The target is a nucleotidyltransferase domain-containing protein from Bacillaceae: MATTTDTIFREIKQYVQFVHGGMTVEKVILFGSYANGTATTDSDVDIAIVSPNFGKAPLMEKLDLYGWLHDASVRVLLQPFPFGSEEFKHTDDFFINEIKKTGADITYLLEQ

The starting binder is a 120-residue nanobody (VHH): EVQLVESGGGLVQAGGSLRLSCAASGFDIEDNAVYWYRQAPGKEREWVAAIISDVLTDYADSVKGRFTISRDNSKNTVYLQMNSLKPEDTAVYYCNVNNLRRWDDDNNYWGQGTQVTVSS

Predicted starting complex, target first:
């Protein structure tokens, strides 16, 4: 149904705009089951948040992203993953390469 | 070499319809999200629609319910069906892809655009 798709994008947009209010967001990438079309109603919505402000303190960066989930009152099951801008350019990281291979750039959601 | 070529623009009366095409070469559209943007004279380029997969599409509020994005993977082509056109839809329409598999300076590709003009 168009309603489920609309809800996911609306809540991702709400979340990333909230994060962008607190830091620079360079890219947002949808990956995992929603990006490859295998999602079910119980699936997480996996997003990569790429920022020049990330890449130096991964544990703190992830905690910050999860704190913003709570503050943005997001109801979908978002799983945000922080990556530094320079970090994300590297081609030898298996997880980053999988995100690049299977993911979809949804950064346009910041343009509202 | 990656190329995107838009076609199908033209002059149409308000309330009319057009179908735009974006023919891609040098990569597979089924592996990439593809976007339509538009730029009216004197305005900034704005996002219109995205196709992430055959079942995952998104639209700007200003076109929702009137425009439909789709693709034909066998022709490596993305479409924008534009119905109930308004003079405000007058713009050059561009297709765009950001190829994440080539995360370098050259991963963001734009077509040259196709003009849509909607007369009252």

Numbering is sequential along each chain, with no antibody scheme. The binder's CDR2 covers target Phe9, while binder Tyr35, Trp47, Ala50 and Asp58 surround target Tyr108. CDR3 lies across target Lys27, Ile29, Phe88, Lys89 and the stretch from Lys100 to Asp105. All structures and binding outcomes here are computed, not measured.

## Candidate 1: I52V+L100F

I52V+L100F is predicted to be affinity-reducing. Binder Ile52 rests against target Phe9 and Ala104, which the shorter valine only grazes. Binder Phe100 keeps leucine's contacts with target Ile29, Lys100, Gly103 and Ala104, adding Ile99 and Asp105. Looser CDR2 packing may be the cost, but neither mutation is isolated.

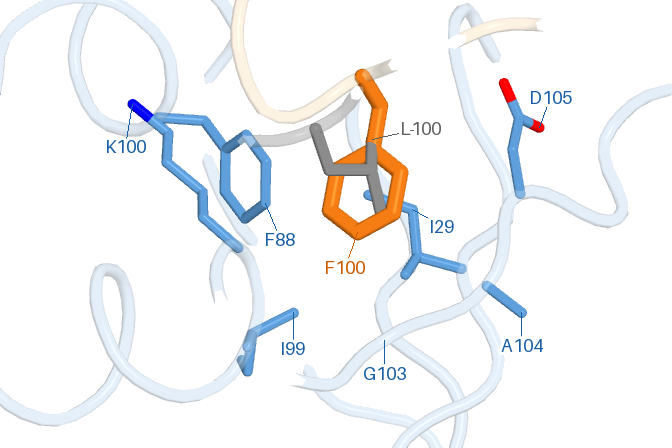
L100F near target Ile29, Ile99 and Asp105, with the old side chain gray, the new one orange and target residues blue. The close-ups each come from a single predicted structure, whose polar contacts are dashed; the text follows the consensus of the predictions, so the two can differ.

## Candidate 2: D58V+L100W

With D58V+L100W, the binder is expected to bind far less avidly. Valine cannot make binder Asp58's hydrogen bond to target Tyr108, and tryptophan adds considerable bulk to CDR3. No reliable pose emerges, so either explanation is a guess.

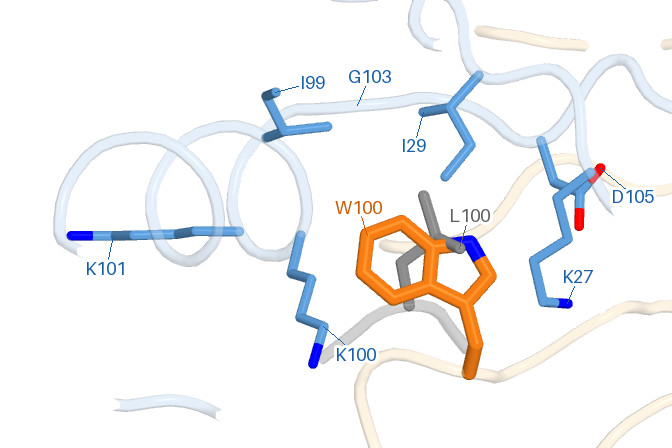
L100W beside target Lys27, Ile29 and Lys100.

## Candidate 3: L56Y+L100D

Modelled engagement by the L56Y+L100D variant wanes sharply. Binder Leu56 normally sits against target Thr5 and Phe9, and binder Leu100 against target Ile29. Crowding the first site or burying a charge at the second could hurt, but the variant's placement is too uncertain to tell.

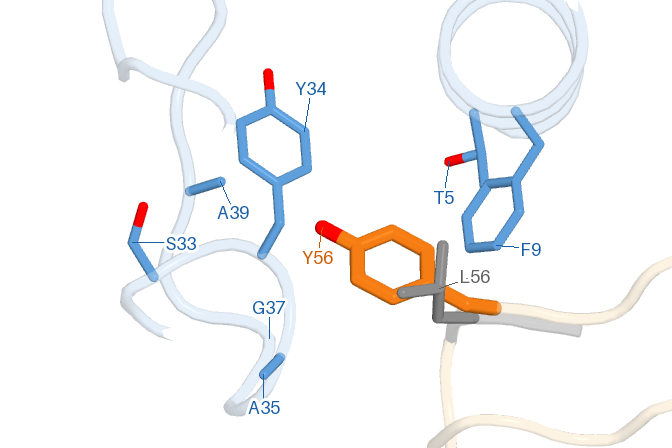
L56Y near target Thr5, Phe9 and Tyr34.

## Candidate 4: R101A

R101A is expected to raise affinity. In CDR3, binder Arg101 contacts target Lys101 and hydrogen-bonds to its backbone, whereas alanine just brushes target Lys100. Binder Leu100 also gains target Asp105, while binder Tyr37 loses its hydrogen bond to target Glu111. Removing a positive charge beside the target's lysines plausibly outweighs the lost bonds. This becomes the parent sequence.

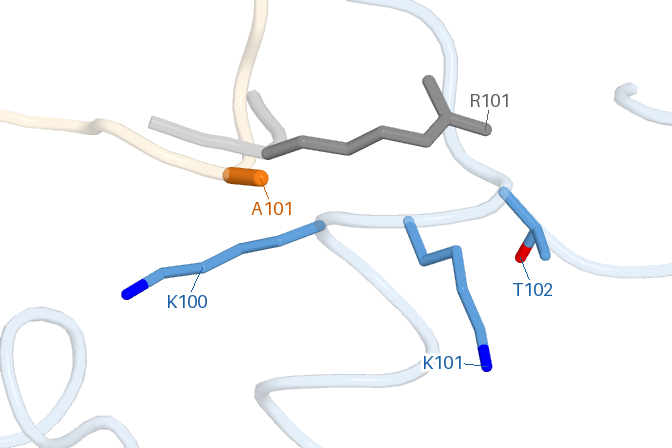
R101A beside target Lys100, Lys101 and Thr102.

## Candidate 5: Y35Q

Variant Y35Q is modelled as affinity-lowering. In CDR1, glutamine still touches target Tyr108 but drops tyrosine's hydrogen bond to the target Asp105 backbone, and binder Asn98 loses its bond to that residue too. Gains elsewhere, including the restored bond from binder Tyr37 to target Glu111, apparently do not compensate.

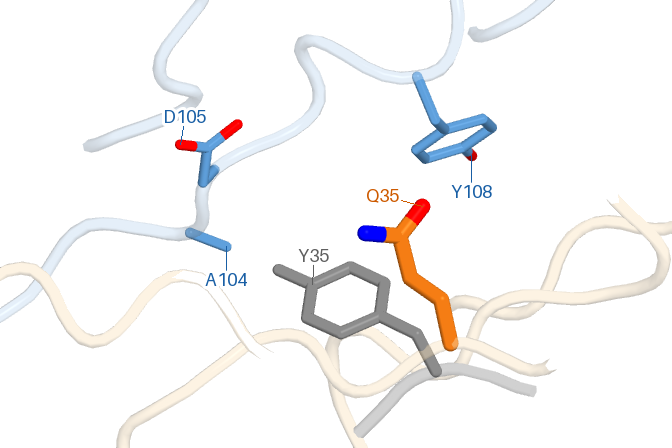
Y35Q near target Ala104, Asp105 and Tyr108.

## Candidate 6: S53K+L100F

Against the parent sequence, the predicted effect of S53K+L100F is a large reduction in binding. In CDR2, Lys53 reaches target Ala35, where serine has no steady partner, but binder Phe100 loses target Ile29 and Lys100. That lost packing may matter, although phenylalanine keeps it in candidate 1, and the new lysine could also contribute.

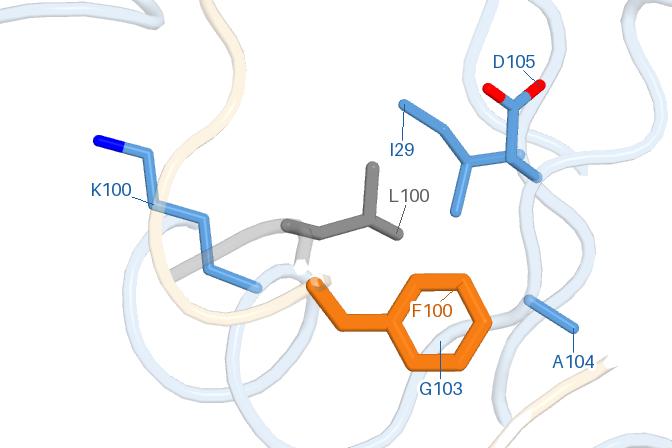
L100F with target Ile29, Gly103, Ala104 and Asp105.

## Candidate 7: I52F+L100V

I52F+L100V is computed to be roughly affinity-neutral, so the parent sequence stays. Binder Phe52 keeps target Phe9 and Ala104 and adds Ile106 and Tyr108, while the smaller Val100 gives up target Gly103 and Ala104. A gain and a loss may cancel, or both may matter little.

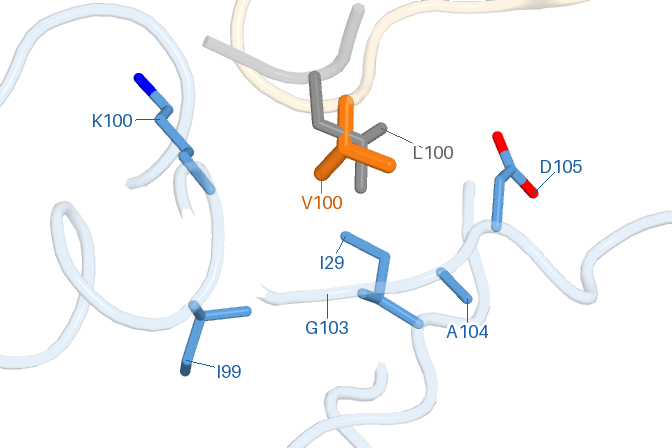
L100V near target Ile29, Lys100 and Asp105.

## Candidate 8: A101K

With A101K, the binder is predicted to bind much less avidly. Where alanine hardly meets the target, the new lysine lies against target Lys101. Charge repulsion is a reasonable inference, since both arginine and lysine fare worse than alanine here.

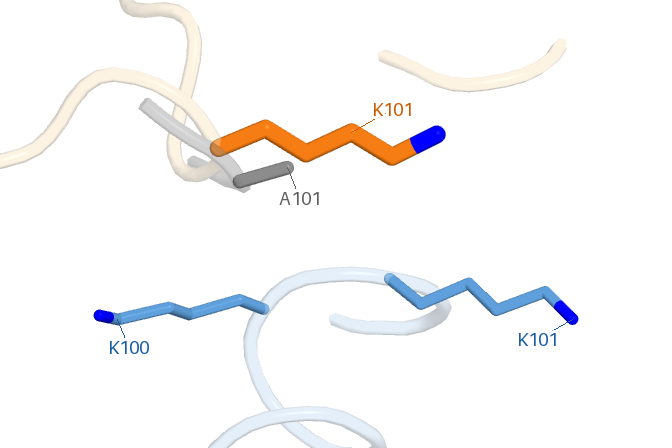
A101K beside target Lys100 and Lys101.

## Candidate 9: L100Y

Predicted engagement by the L100Y variant persists about unchanged, and leucine stays. Binder Tyr100 keeps target Lys100 and adds Lys101, but leaves Ile29 and the Gly103 to Asp105 loop. Leucine's particular contacts therefore seem replaceable.

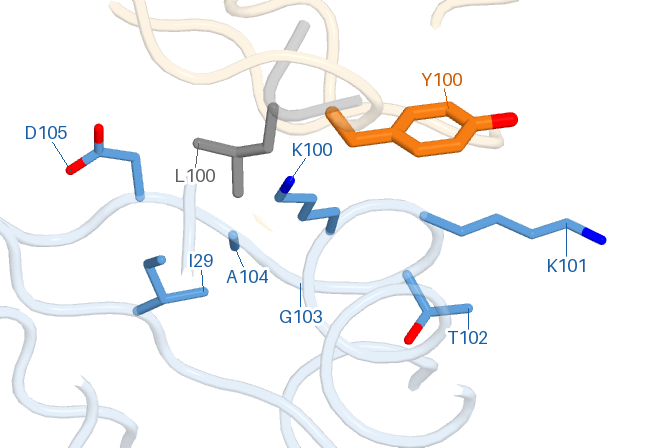
L100Y near target Ile29, Lys100 and Lys101.

## Candidate 10: D58R

D58R is expected to lower affinity substantially. The CDR2 arginine keeps target Phe9 and forms a salt bridge with target Asp6, but loses aspartate's packing and hydrogen bond with target Tyr108. Binder Ala50 loses that tyrosine too. Holding its ring and hydroxyl appears to be worth more than the new charge pair.

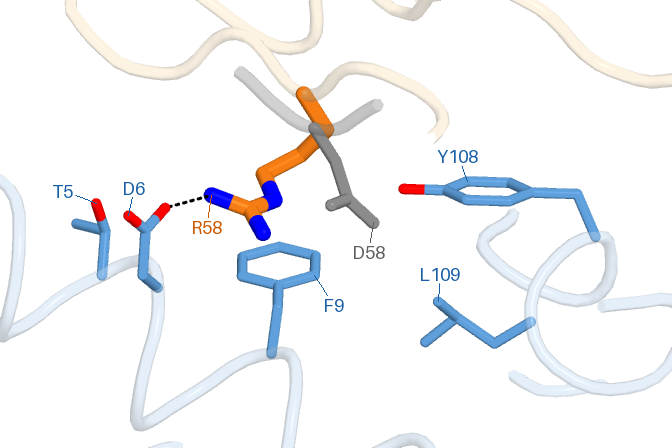
D58R among target Asp6, Phe9 and Tyr108.

## Candidate 11: D58L+N98Y

Variant D58L+N98Y is predicted to be strongly affinity-lowering. Binder positions 58 and 50 again lose target Tyr108, and binder Ile52 loses target Phe9. In CDR3, Tyr98 trades asparagine's hydrogen bond to target Asp105 for packing against Lys27 and Asp105. The resemblance to D58R suggests position 58 contributes, without clearing N98Y.

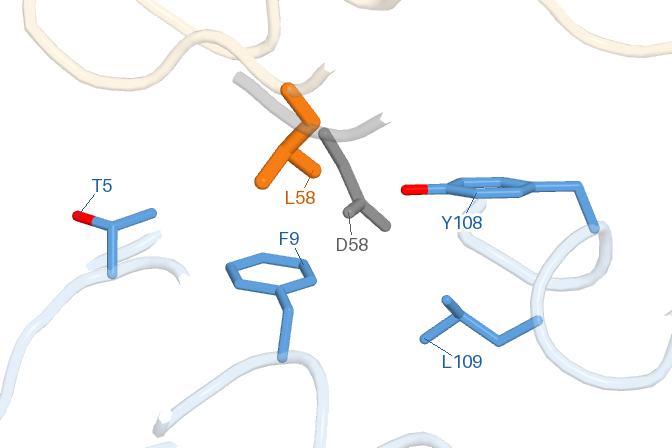
D58L near target Phe9 and Tyr108.

## Candidate 12: D28T+S53N

The computed effect of D28T+S53N on binding is an improvement. Unlike serine, binder Asn53 hydrogen-bonds to the backbone of target Tyr34 and Ala35, a job that suits its longer amide side chain. Position 28 in CDR1 makes no lasting contact before or after. Asn53 is the likelier cause, though it is not tested alone, and both mutations enter the parent sequence.

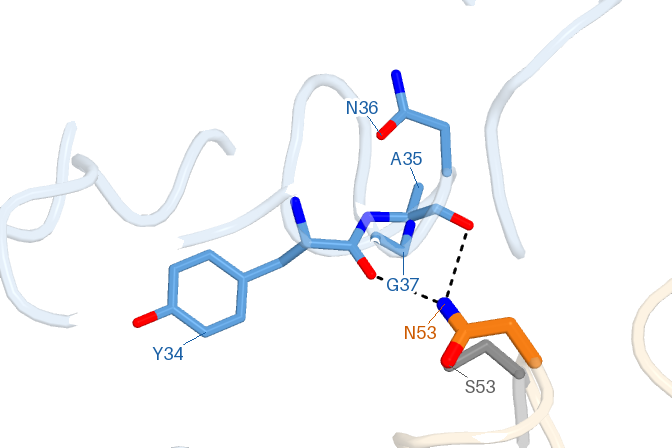
S53N beside target Tyr34, Ala35 and Asn36.

## Candidate 13: L56F+D104Y

L56F+D104Y is modelled as affinity-reducing. Binder Phe56 keeps target Thr5 and Phe9 and adds Tyr34. In CDR3, Tyr104 retains aspartate's contact with target Lys89 and adds packing and a hydrogen bond with target Glu26. These added contacts do not explain the decline.

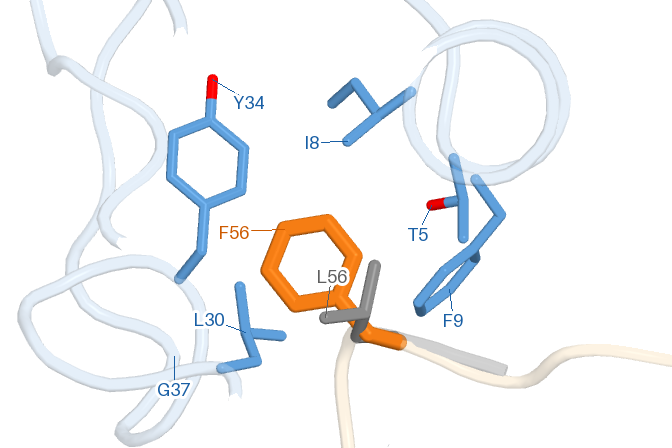
L56F near target Thr5, Phe9 and Tyr34.

## Candidate 14: W103E

With W103E, the binder is expected to bind much as before, and the mutation is not kept. Binder Trp103 in CDR3 lies against target Lys27, Val50, Phe88 and Lys89, whereas glutamate merely skims Lys89 and Lys100. Either the ring contributes less than its footprint suggests, or a negative charge near these lysines offsets its loss.

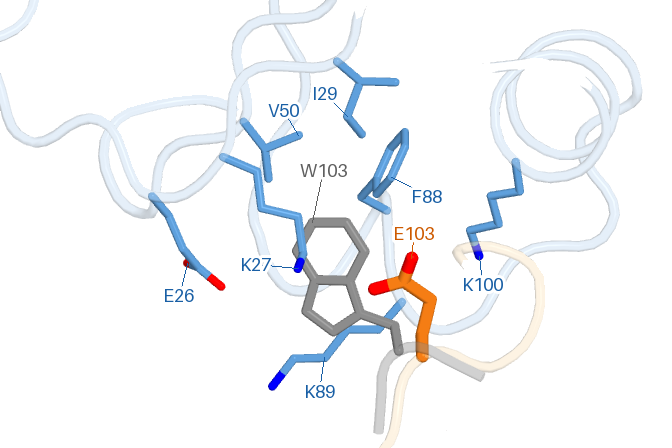
W103E with target Lys27, Phe88, Lys89 and Lys100.

## Candidate 15: I29V+N107Y

Predicted engagement by the I29V+N107Y variant intensifies. Binder Asn107 in CDR3 has no stable partner, but tyrosine reaches target Lys27 and hydrogen-bonds to target Asp105. Binder position 29, in CDR1, remains without steady contact, while the backbone of binder Val55 gains a hydrogen bond to target Thr5. Tyrosine's reach is the simplest explanation, though I29V could act indirectly. Both join the parent sequence.

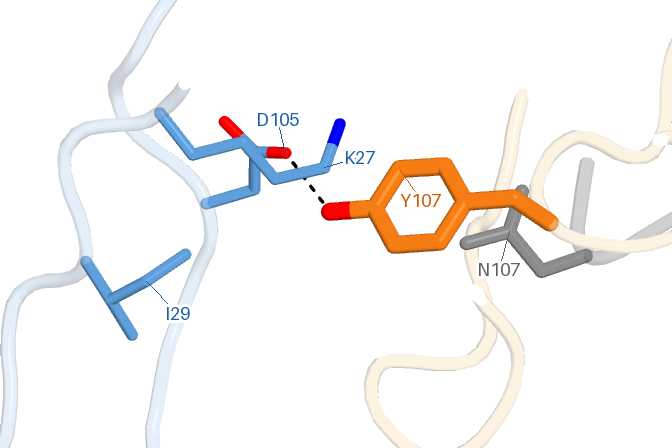
N107Y beside target Lys27, Ile29 and Asp105.

## Candidate 16: Y35H+L100Y

Y35H+L100Y is expected to lower affinity greatly. Binder His35 preserves the hydrogen bond to the target Asp105 backbone but stops packing against that residue. Binder Tyr100 gains target Lys27 and a bond to Asp105, losing Gly103. Farther away, binder Ala50 leaves target Tyr108, and framework Asp61 and Lys64 lose their salt bridges to target Lys13 and Asp6. Since L100Y alone is neutral in an earlier parent sequence, suspicion falls on histidine or the combination.

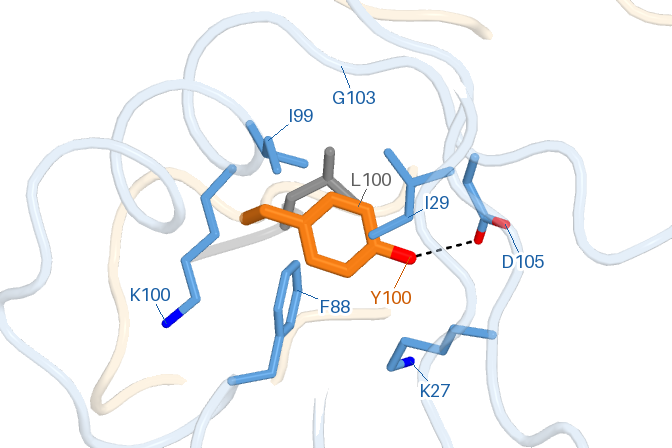
L100Y near target Lys27, Ile29, Lys100 and Asp105.

## Candidate 17: L56D

Variant L56D is computed to be severely affinity-lowering. In the parent sequence, binder Leu56 nestles against target Thr5, Phe9 and Tyr34. The variant has no dependable pose, but a carboxylate would probably pay heavily to shed water against this largely aromatic patch.

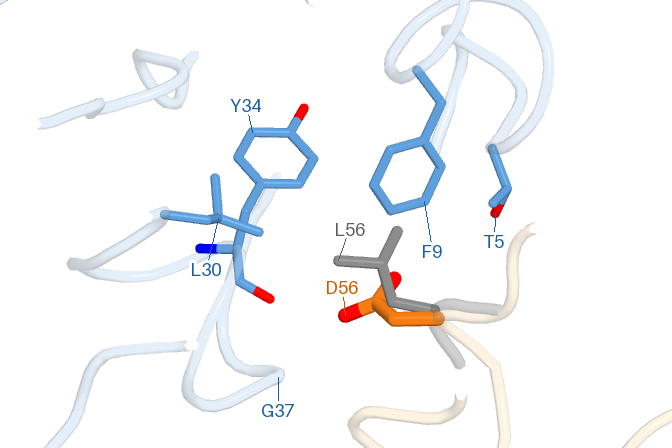
L56D, laid onto the earlier design's pose, near target Thr5, Phe9 and Tyr34.

## Candidate 18: T57M

The predicted effect of T57M on binding is neutral, and threonine stays. Either side chain at this CDR2 position makes only glancing contact with target Thr5 and Phe9, so methionine's extra length presumably finds little use.

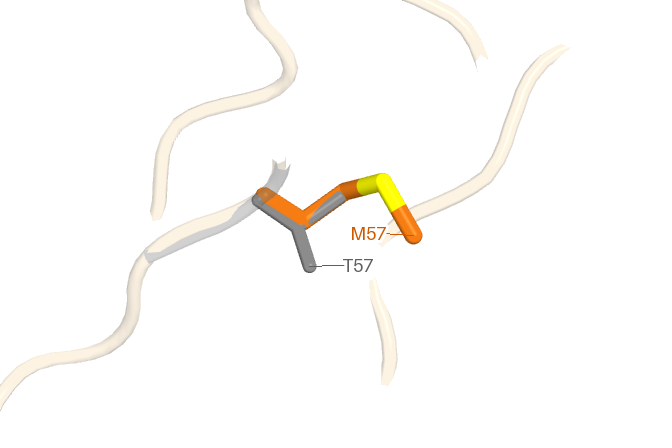
T57M, with no target residue close enough to be drawn.

## The resulting design

The best design is candidate 15, carrying D28T+I29V+S53N+R101A+N107Y. It is predicted to bind far better than the start, with a confidently modelled interface.

Its sequence is: EVQLVESGGGLVQAGGSLRLSCAASGFTVEDNAVYWYRQAPGKEREWVAAIINDVLTDYADSVKGRFTISRDNSKNTVYLQMNSLKPEDTAVYYCNVNNLARWDDDYNYWGQGTQVTVSS

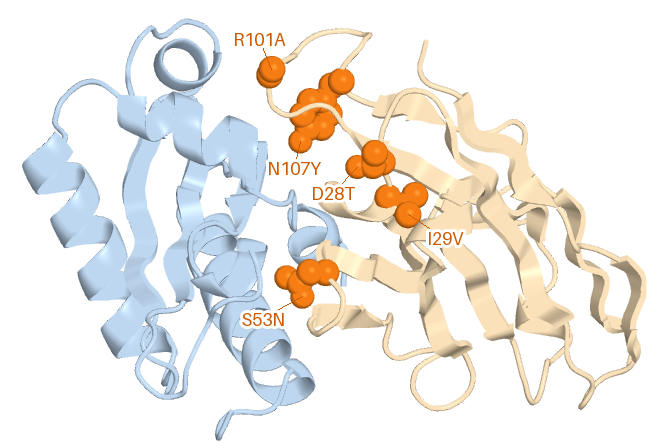
The final complex, with the target pale blue, the binder pale orange and side chains that differ from the start as orange spheres.

The predictions favor a binder that holds target Tyr108 and Asp105. That means Asp58 to hydrogen-bond to the tyrosine and Tyr35 to span both residues, supported by binder Trp47 and Ala50. Target Phe9 suits hydrophobic partners, here binder Ile52 and Leu56. Binder Asn53 and Tyr107 extend the hydrogen bonding, though each arrives with a companion mutation, and binder position 101 does best small and uncharged.

Binder Leu100 and Trp103 look more negotiable, each tolerating a quite different side chain. The clearest things to avoid in the binder are positive charge at 101, aspartate at 56, glutamine at 35, and replacements at 58 that release target Tyr108, even when they add contacts elsewhere.